Researcher: An arginine stands out at this site on the target, a diguanylate cyclase, on a helix lined with small and nonpolar side chains. The binder is a 94-residue minibinder.

Target sequence: MTELAFKDHLRLMATYNSVMNARLIAVLTPLSDEALLESRGAFFGSALGTLNHLVVADLMWLNRFRPQPYGQVLMALDALPKPAALADLLYPTMAALTPVREELDGLILRFIDQLSDADIASPLSYKNASGVPFTKTLGLVLSHVFNHQTHHRGQVTTLLSQMGLDIGVTDLAPLVPDLTAA

Starting binder: SETIAERLKSPDELYDYIAEAGKEYVAYFAENKSDDPEKASKELAAVARSLDEKIMELTYEFAQIQGLEYNIGKISIKAFRMFQGFVAQMKALL

Here is the predicted structure of the unmutated complex.
Amino acid sequence: MTELAFKDHLRLMATYNSVMNARLIAVLTPLSDEALLESRGAFFGSALGTLNHLVVADLMWLNRFRPQPYGQVLMALDALPKPAALADLLYPTMAALTPVREELDGLILRFIDQLSDADIASPLSYKNASGVPFTKTLGLVLSHVFNHQTHHRGQVTTLLSQMGLDIGVTDLAPLVPDLTAA
Amino acid sequence: SETIAERLKSPDELYDYIAEAGKEYVAYFAENKSDDPEKASKELAAVARSLDEKIMELTYEFAQIQGLEYNIGKISIKAFRMFQGFVAQMKALL
Repeated sequence: MTELAFKDHLRLMATYNSVMNARLIAVLTPLSDEALLESRGAFFGSALGTLNHLVVADLMWLNRFRPQPYGQVLMALDALPKPAALADLLYPTMAALTPVREELDGLILRFIDQLSDADIASPLSYKNASGVPFTKTLGLVLSHVFNHQTHHRGQVTTLLSQMGLDIGVTDLAPLVPDLTAA
Repeated sequence: SETIAERLKSPDELYDYIAEAGKEYVAYFAENKSDDPEKASKELAAVARSLDEKIMELTYEFAQIQGLEYNIGKISIKAFRMFQGFVAQMKALL
């Protein structure tokens, strides 16, 4: 058995994140943009409002990674909007949001793949929206990114369940490799 | 028998594997479903959940083997659409 590295966990979470976001897209795409924007009382209002928040949060974090020595792979961000607020509705249609979500999930996977173990253990210095400085371990910040995704995806799947829609199995366990497999 | 790596060389081979699995699960349901419609509906849900888990396993194994050659998001959308198609086939048997 190969020794487990923290990078293996980050890869698992990045893959899970991409798979789950793809399933949300598949279920939400047949709905009208009006239905997707209808406020249902969620923290960010609607299904599409919540998906926009996930994009906003990812853009904010990835732009904090972009200037670091390991951030060159993130140069594609230079062409994307920079959010002004956490509740910004950057992409007011599912058709506009879909390619951006797909690009971000692919970019996150490529970013993690090229990190060294030393990069993952290294300090990340950044300022929050209020200009307050922080220094935190990159790997643990990435854990927050995926935890934040899963939290808000859970809000969207609750809305889907209330609408009688189903994205299938959301468990992480099926993506964990079976050590007895082949 | 053929290794997972040997079966998962491209997206088309992943889709072929998913299709093979889906056909097996639909055939299992068709052969084993109860005559009682309410019981058969619960059995369908259990079979569908197992197929869904299998498709997720295959998709992840594909991502592990092929690295970042392909966009897993786009592949996952198609795999889920195939799953939905197999569920529809089983519902038609009720």

How do they meet?

Modeller: Binder helix 2 lies against that arginine, Arg23, and the target stretch from Val169 to Pro177. Helix 3 meets target Ala22 to Val27 and reaches Glu102. All structures and binding changes here are computed predictions, not measurements.

Researcher: What does R49E, in binder helix 2, do?

Modeller: Computed binding goes down. Both arginine and glutamate only graze target Val169, so direct contacts explain little. Target Asp171 is nearby, and a negative charge may be less welcome there than a positive one. The starting design remains the template, the best so far and the base for further substitutions.

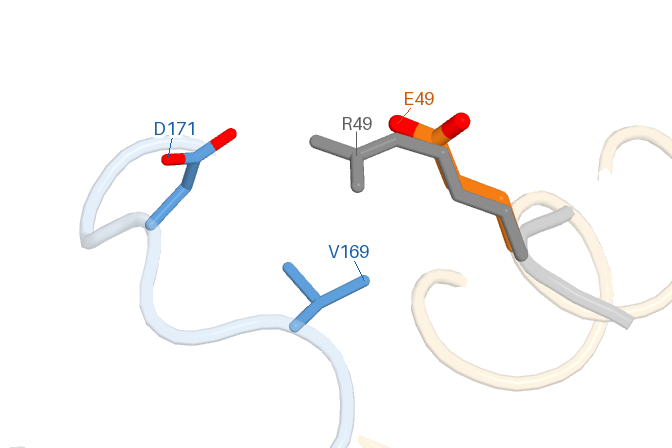
R49E near target Val169 and Asp171, with the old side chain gray, the new one orange and target residues blue. The close-ups each come from a single predicted structure, whose polar contacts are dashed; the text follows the consensus of the predictions, so the two can differ.

Researcher: And D52Y, in the same helix?

Modeller: It is a far poorer predicted binder and is dropped. Binder Asp52 forms a salt bridge with target Arg23, rests against Val169 and hydrogen-bonds to its backbone. With tyrosine, the binder cannot be placed reliably. The charge is gone, and the ring probably does not fit where the short carboxylate sits.

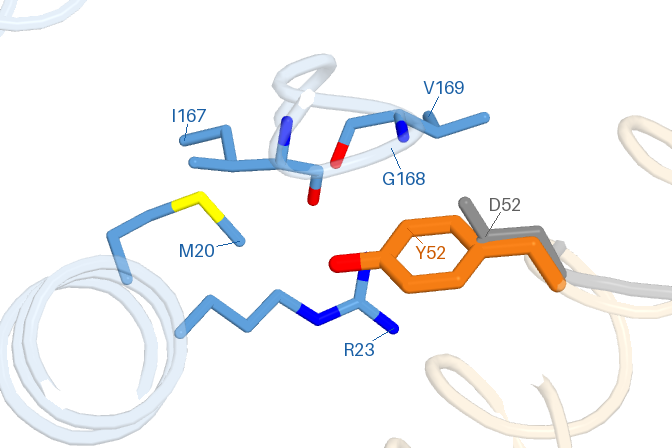
D52Y laid onto the earlier design's pose, with target Met20, Arg23 and Ile167 to Val169.

Researcher: What about its neighbour, with E53I?

Modeller: That substitution is computed to be favorable, and the design becomes the template. Isoleucine keeps the glutamate's contacts with target Val169 and Pro174, but no longer holds a negative charge near target Asp171. Less repulsion and a better nonpolar match are the likely reasons. Binder Asn71 and Gly73 also gain hydrogen bonds to target Glu102 and Ser18, respectively, though these appear with the unfavorable R49E too.

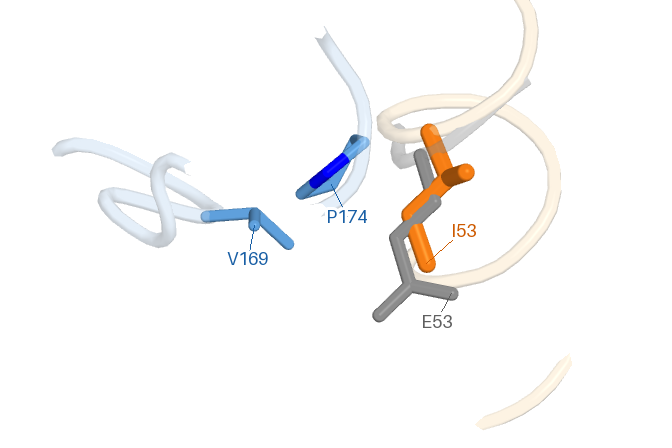
E53I beside target Val169 and Pro174.

Researcher: How does E57R fare, a turn further along?

Modeller: Computed binding is about the same, so the template keeps Glu57. The glutamate just brushes target Pro174, whereas arginine hydrogen-bonds to that residue's backbone. However, the hydrogen bonds from binder Asn71 and Gly73 disappear, which may cancel the gain.

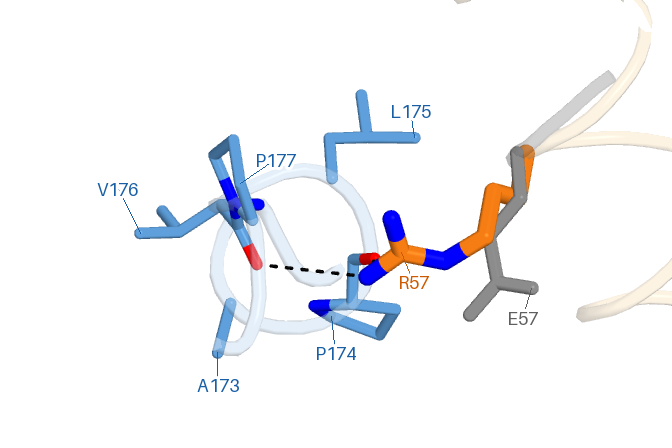
E57R alongside target Ala173 to Pro177.

Researcher: What happens with F80P, in binder helix 3?

Modeller: It is expected to hurt badly, and Phe80 stays. The phenyl ring lies against target Arg23, Val27 and Ile167, while the proline design has no dependable bound position. Proline removes that broad surface and lacks the backbone NH that a helix uses, so both packing and helix shape may suffer.

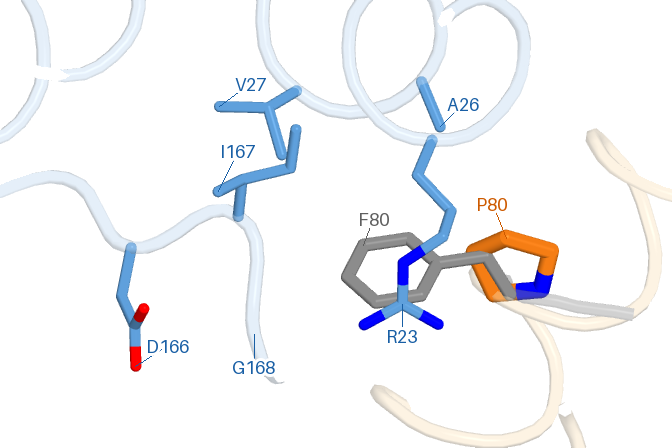
F80P among target Arg23, Ala26, Val27 and Ile167.

Researcher: And Q64R, back in helix 2?

Modeller: Predicted binding hardly moves, and the template stands. Glutamine makes only glancing contact with target Thr15, and arginine finds no lasting partner. This position appears to contribute little with either side chain.

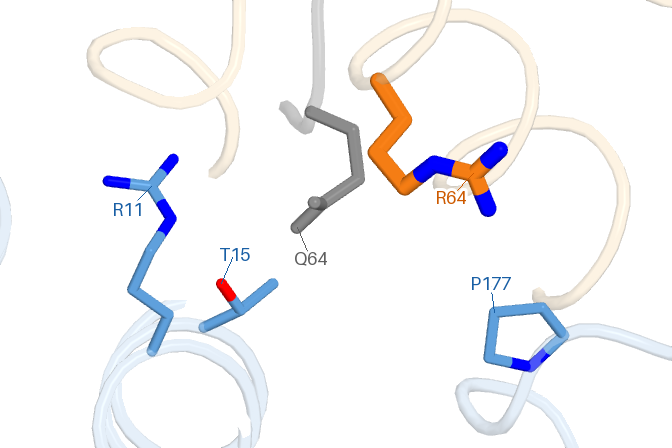
Q64R with target Arg11, Thr15 and Pro177.

Researcher: What does R81M do in helix 3?

Modeller: It is computed to be roughly neutral and is not kept. In this template, binder Arg81 only skims target Ala26 and Thr29, and methionine likewise skims Ala26. Neither seems engaged enough for the charge to matter.

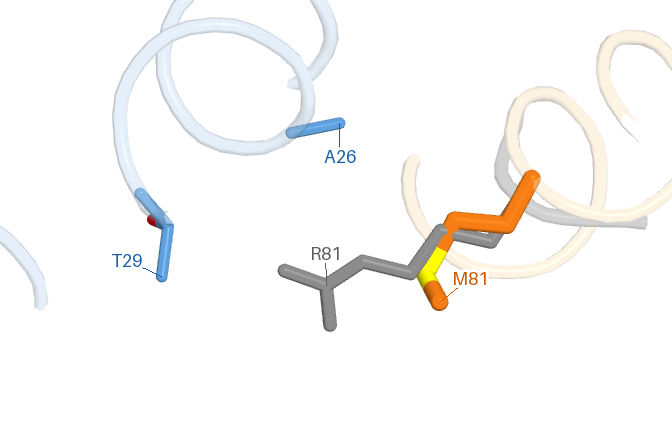
R81M near target Ala26 and Thr29.

Researcher: What about K74R, earlier in that helix?

Modeller: The design is about as good a predicted binder as the template, which retains Lys74. The lysine lies against target Glu102, and arginine turns that contact into a salt bridge. Both are positive, so lysine may already supply most of the attraction.

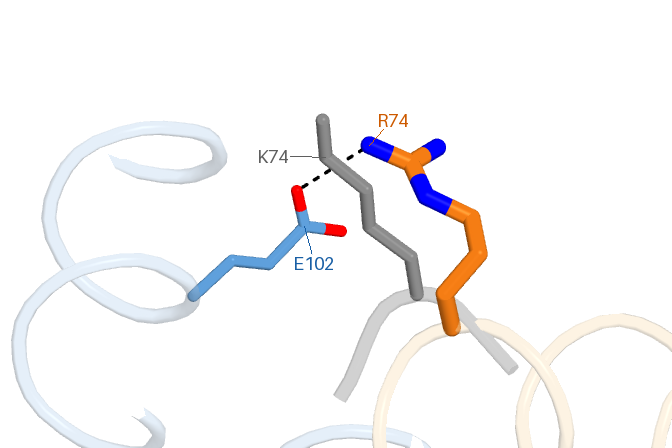
K74R beside target Glu102.

Researcher: And I77R, one turn on?

Modeller: Computed binding goes up, making this the new template. Isoleucine touches target Ala22 and Ile25. Arginine lies along Ile25 and Ala26 and also forms a salt bridge with target Glu102. It seems to suit a spot where nonpolar surface borders an acid: its hydrocarbon stem provides packing while its tip reaches the charge.

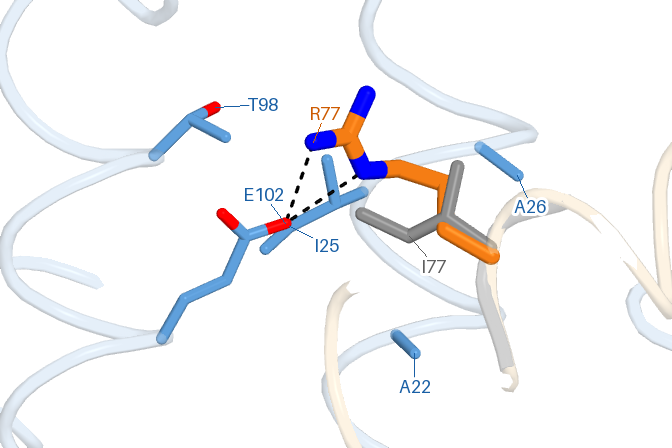
I77R with target Ala22, Ile25, Ala26 and Glu102.

Researcher: How does D52S compare with that template?

Modeller: It is computed to be unfavorable, so Asp52 stays. Serine preserves the contact with target Val169 and the hydrogen bond to its backbone, but loses the salt bridge to target Arg23. That suggests the charge itself matters, beyond being small and polar.

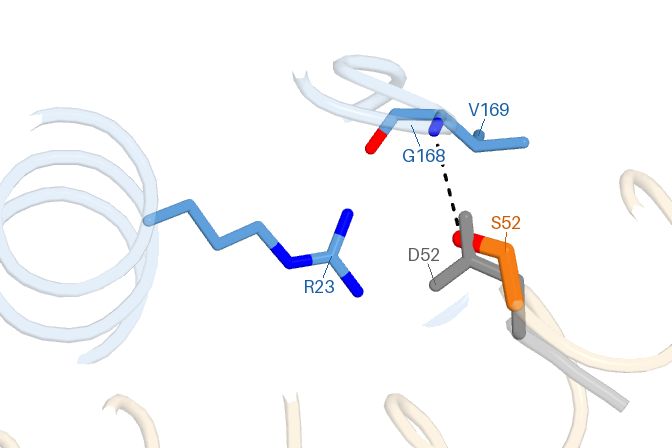
D52S with target Arg23, Gly168 and Val169.

Researcher: What comes of Y60V, in helix 2?

Modeller: It is expected to help, and the template takes it up. Tyrosine contacts target Leu12, Thr15 and Leu175, and valine keeps Thr15 and Leu175. Meanwhile binder Met56 settles against target Val19, and binder Glu57 against target Pro174. The smaller side chain may let the helix seat more snugly.

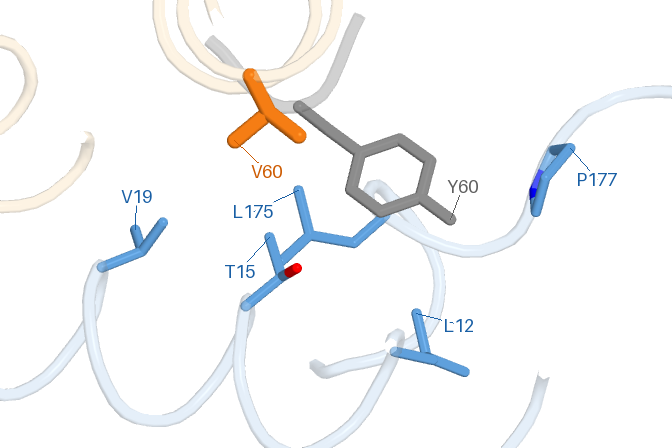
Y60V among target Leu12, Thr15, Val19 and Leu175.

Researcher: And Q84L, in helix 3?

Modeller: There is no real change in computed binding, and Gln84 remains. Glutamine is at the fringe of target Ala26 and Val27, and leucine scarcely reaches Val27. Added hydrophobicity presumably offers little when it is not buried.

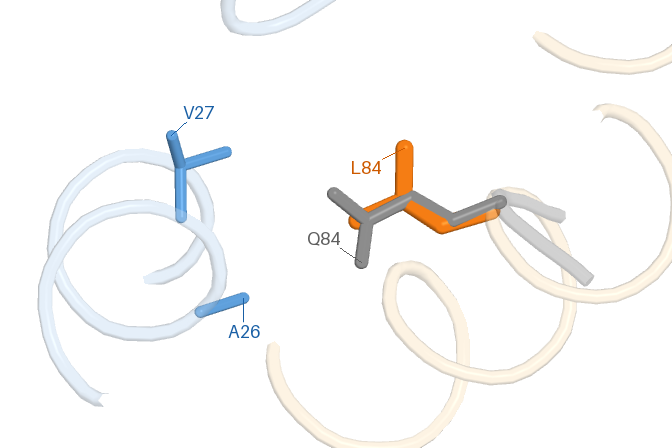
Q84L near target Ala26 and Val27.

Researcher: What does F80Q give?

Modeller: A much poorer predicted binder, so the template is unchanged. Here binder Phe80 sits against target Arg23, Ala26 and Ile167. Glutamine still touches Arg23 and Ala26 and even hydrogen-bonds to Arg23, but loses Ile167. That bond apparently cannot replace a ring spanning the target's helix and loop.

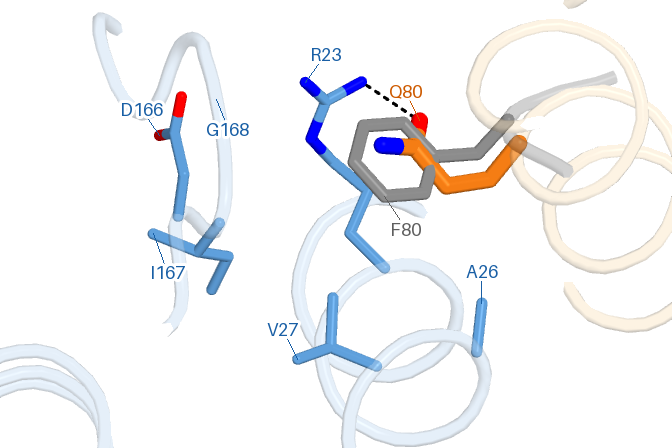
F80Q with target Arg23, Ala26 and Ile167.

Researcher: What about R49E/I72L/F80H together?

Modeller: Computed binding stays about level, and none is carried forward. In this template, binder Arg49 has a salt bridge to target Asp171, which glutamate loses. At binder position 72, in helix 3, leucine trades the isoleucine's contact with target Leu109 for Val19. Binder His80 keeps a ring against target Arg23 and Ala26, and hydrogen-bonds to the Ile167 backbone in place of packing there. Gains may offset losses, but the individual effects cannot be separated.

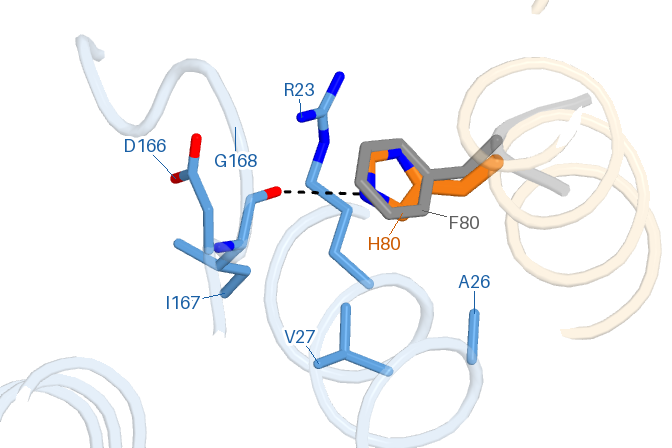
F80H, from R49E/I72L/F80H, with target Arg23, Ala26 and Ile167.

Researcher: How does D52W do?

Modeller: It is computed to be strongly unfavorable and is set aside. No reliable bound arrangement emerges. Tryptophan cannot reproduce the aspartate's salt bridge with target Arg23, and like tyrosine it probably crowds the target loop at Val169. That would explain why both cost more than serine.

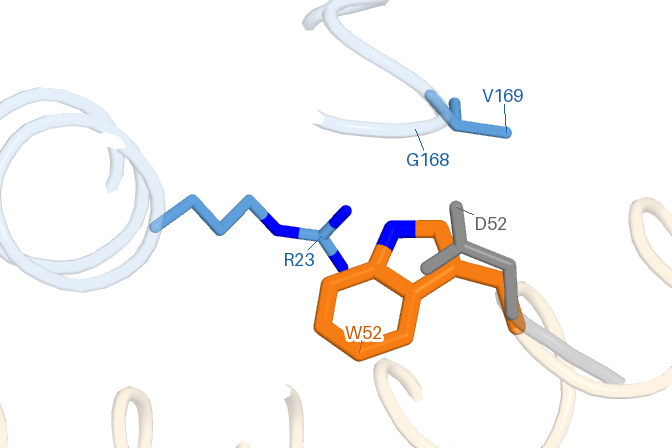
D52W with target Arg23, Gly168 and Val169, laid onto the earlier design's pose.

Researcher: And K74E?

Modeller: Computed binding goes down sharply, so Lys74 is retained. Lysine rests against target Glu102, whereas glutamate hardly meets it, and binder Asn71 loses its hydrogen bond to the Glu102 backbone. Repulsion between the acids is the likely cause, consistent with arginine being tolerated here.

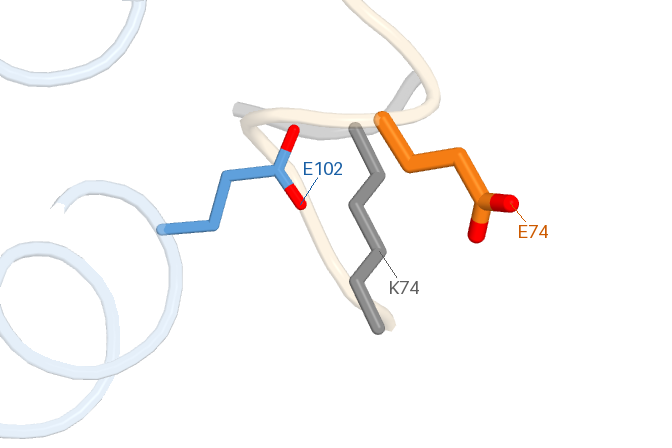
K74E beside target Glu102.

Researcher: What about E57R/I72L/R81I together?

Modeller: This design is a better predicted binder and becomes the template. Binder Arg57 keeps the contact with target Pro174 and adds a hydrogen bond to its backbone. Where binder Ile72 meets only target Leu109, Leu72 also reaches Thr15, Ser18 and Val19. Binder Ile81 sits against target Ala26, which the arginine only brushes. Broader packing may explain the gain, but no single substitution can take the credit, and E57R alone is neutral on an earlier template.

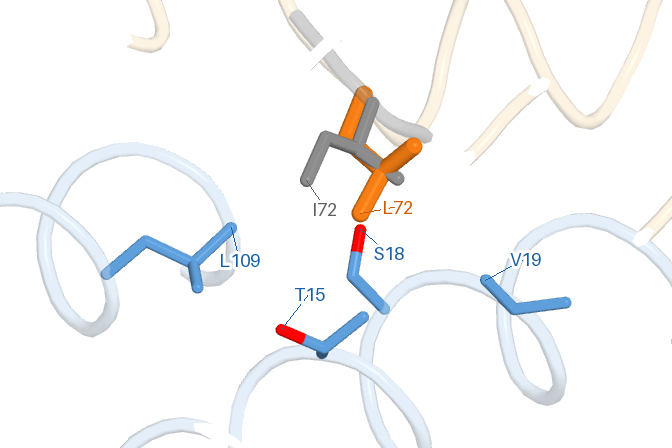
I72L, from E57R/I72L/R81I, with target Thr15, Ser18, Val19 and Leu109.

Researcher: Which design is best overall?

Modeller: The one carrying E53I/E57R/Y60V/I72L/I77R/R81I. It is a far better predicted binder than the start, and its interface is modelled with confidence.

Its sequence: SETIAERLKSPDELYDYIAEAGKEYVAYFAENKSDDPEKASKELAAVARSLDIKIMRLTVEFAQIQGLEYNLGKISRKAFIMFQGFVAQMKALL

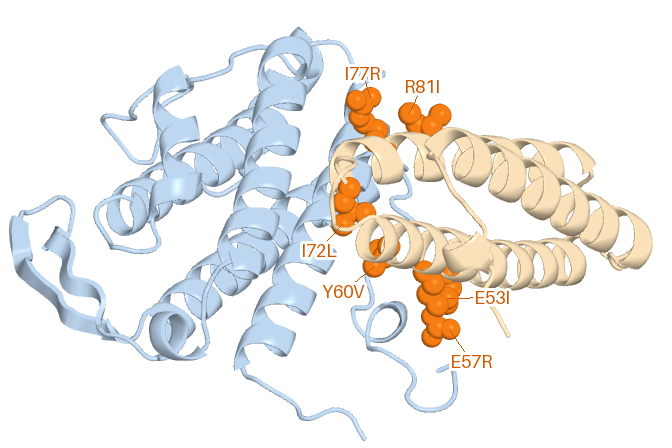
The whole final complex, with the target pale blue, the binder pale orange and side chains that differ from the start as orange spheres.

Researcher: So what does this target want from a binder?

Modeller: The predictions favor matched charges around a nonpolar core. Target Arg23 is best served by an aspartate at binder position 52 and a ring at 80, with phenylalanine the best supported and histidine tolerated in one combination. Target Glu102 calls for positive side chains: lysine or arginine at binder position 74, and arginine at 77. Near target Asp171, the preference is for binder Arg49 and an uncharged Ile53.

In the core, binder Ile53, Met56 and a compact Val60 cover target Thr15, Val19, Val169, Pro174 and Leu175. Binder Arg57, Leu72 and Ile81 are favored as a group.

The predictions argue against acids at binder positions 49, 53 and 74, against losing the charge or adding bulk at 52, and against proline or glutamine at 80. Single substitutions at the fringe, at 64, 81 and 84, change little, and an extra hydrogen bond or salt bridge does not by itself guarantee better computed binding.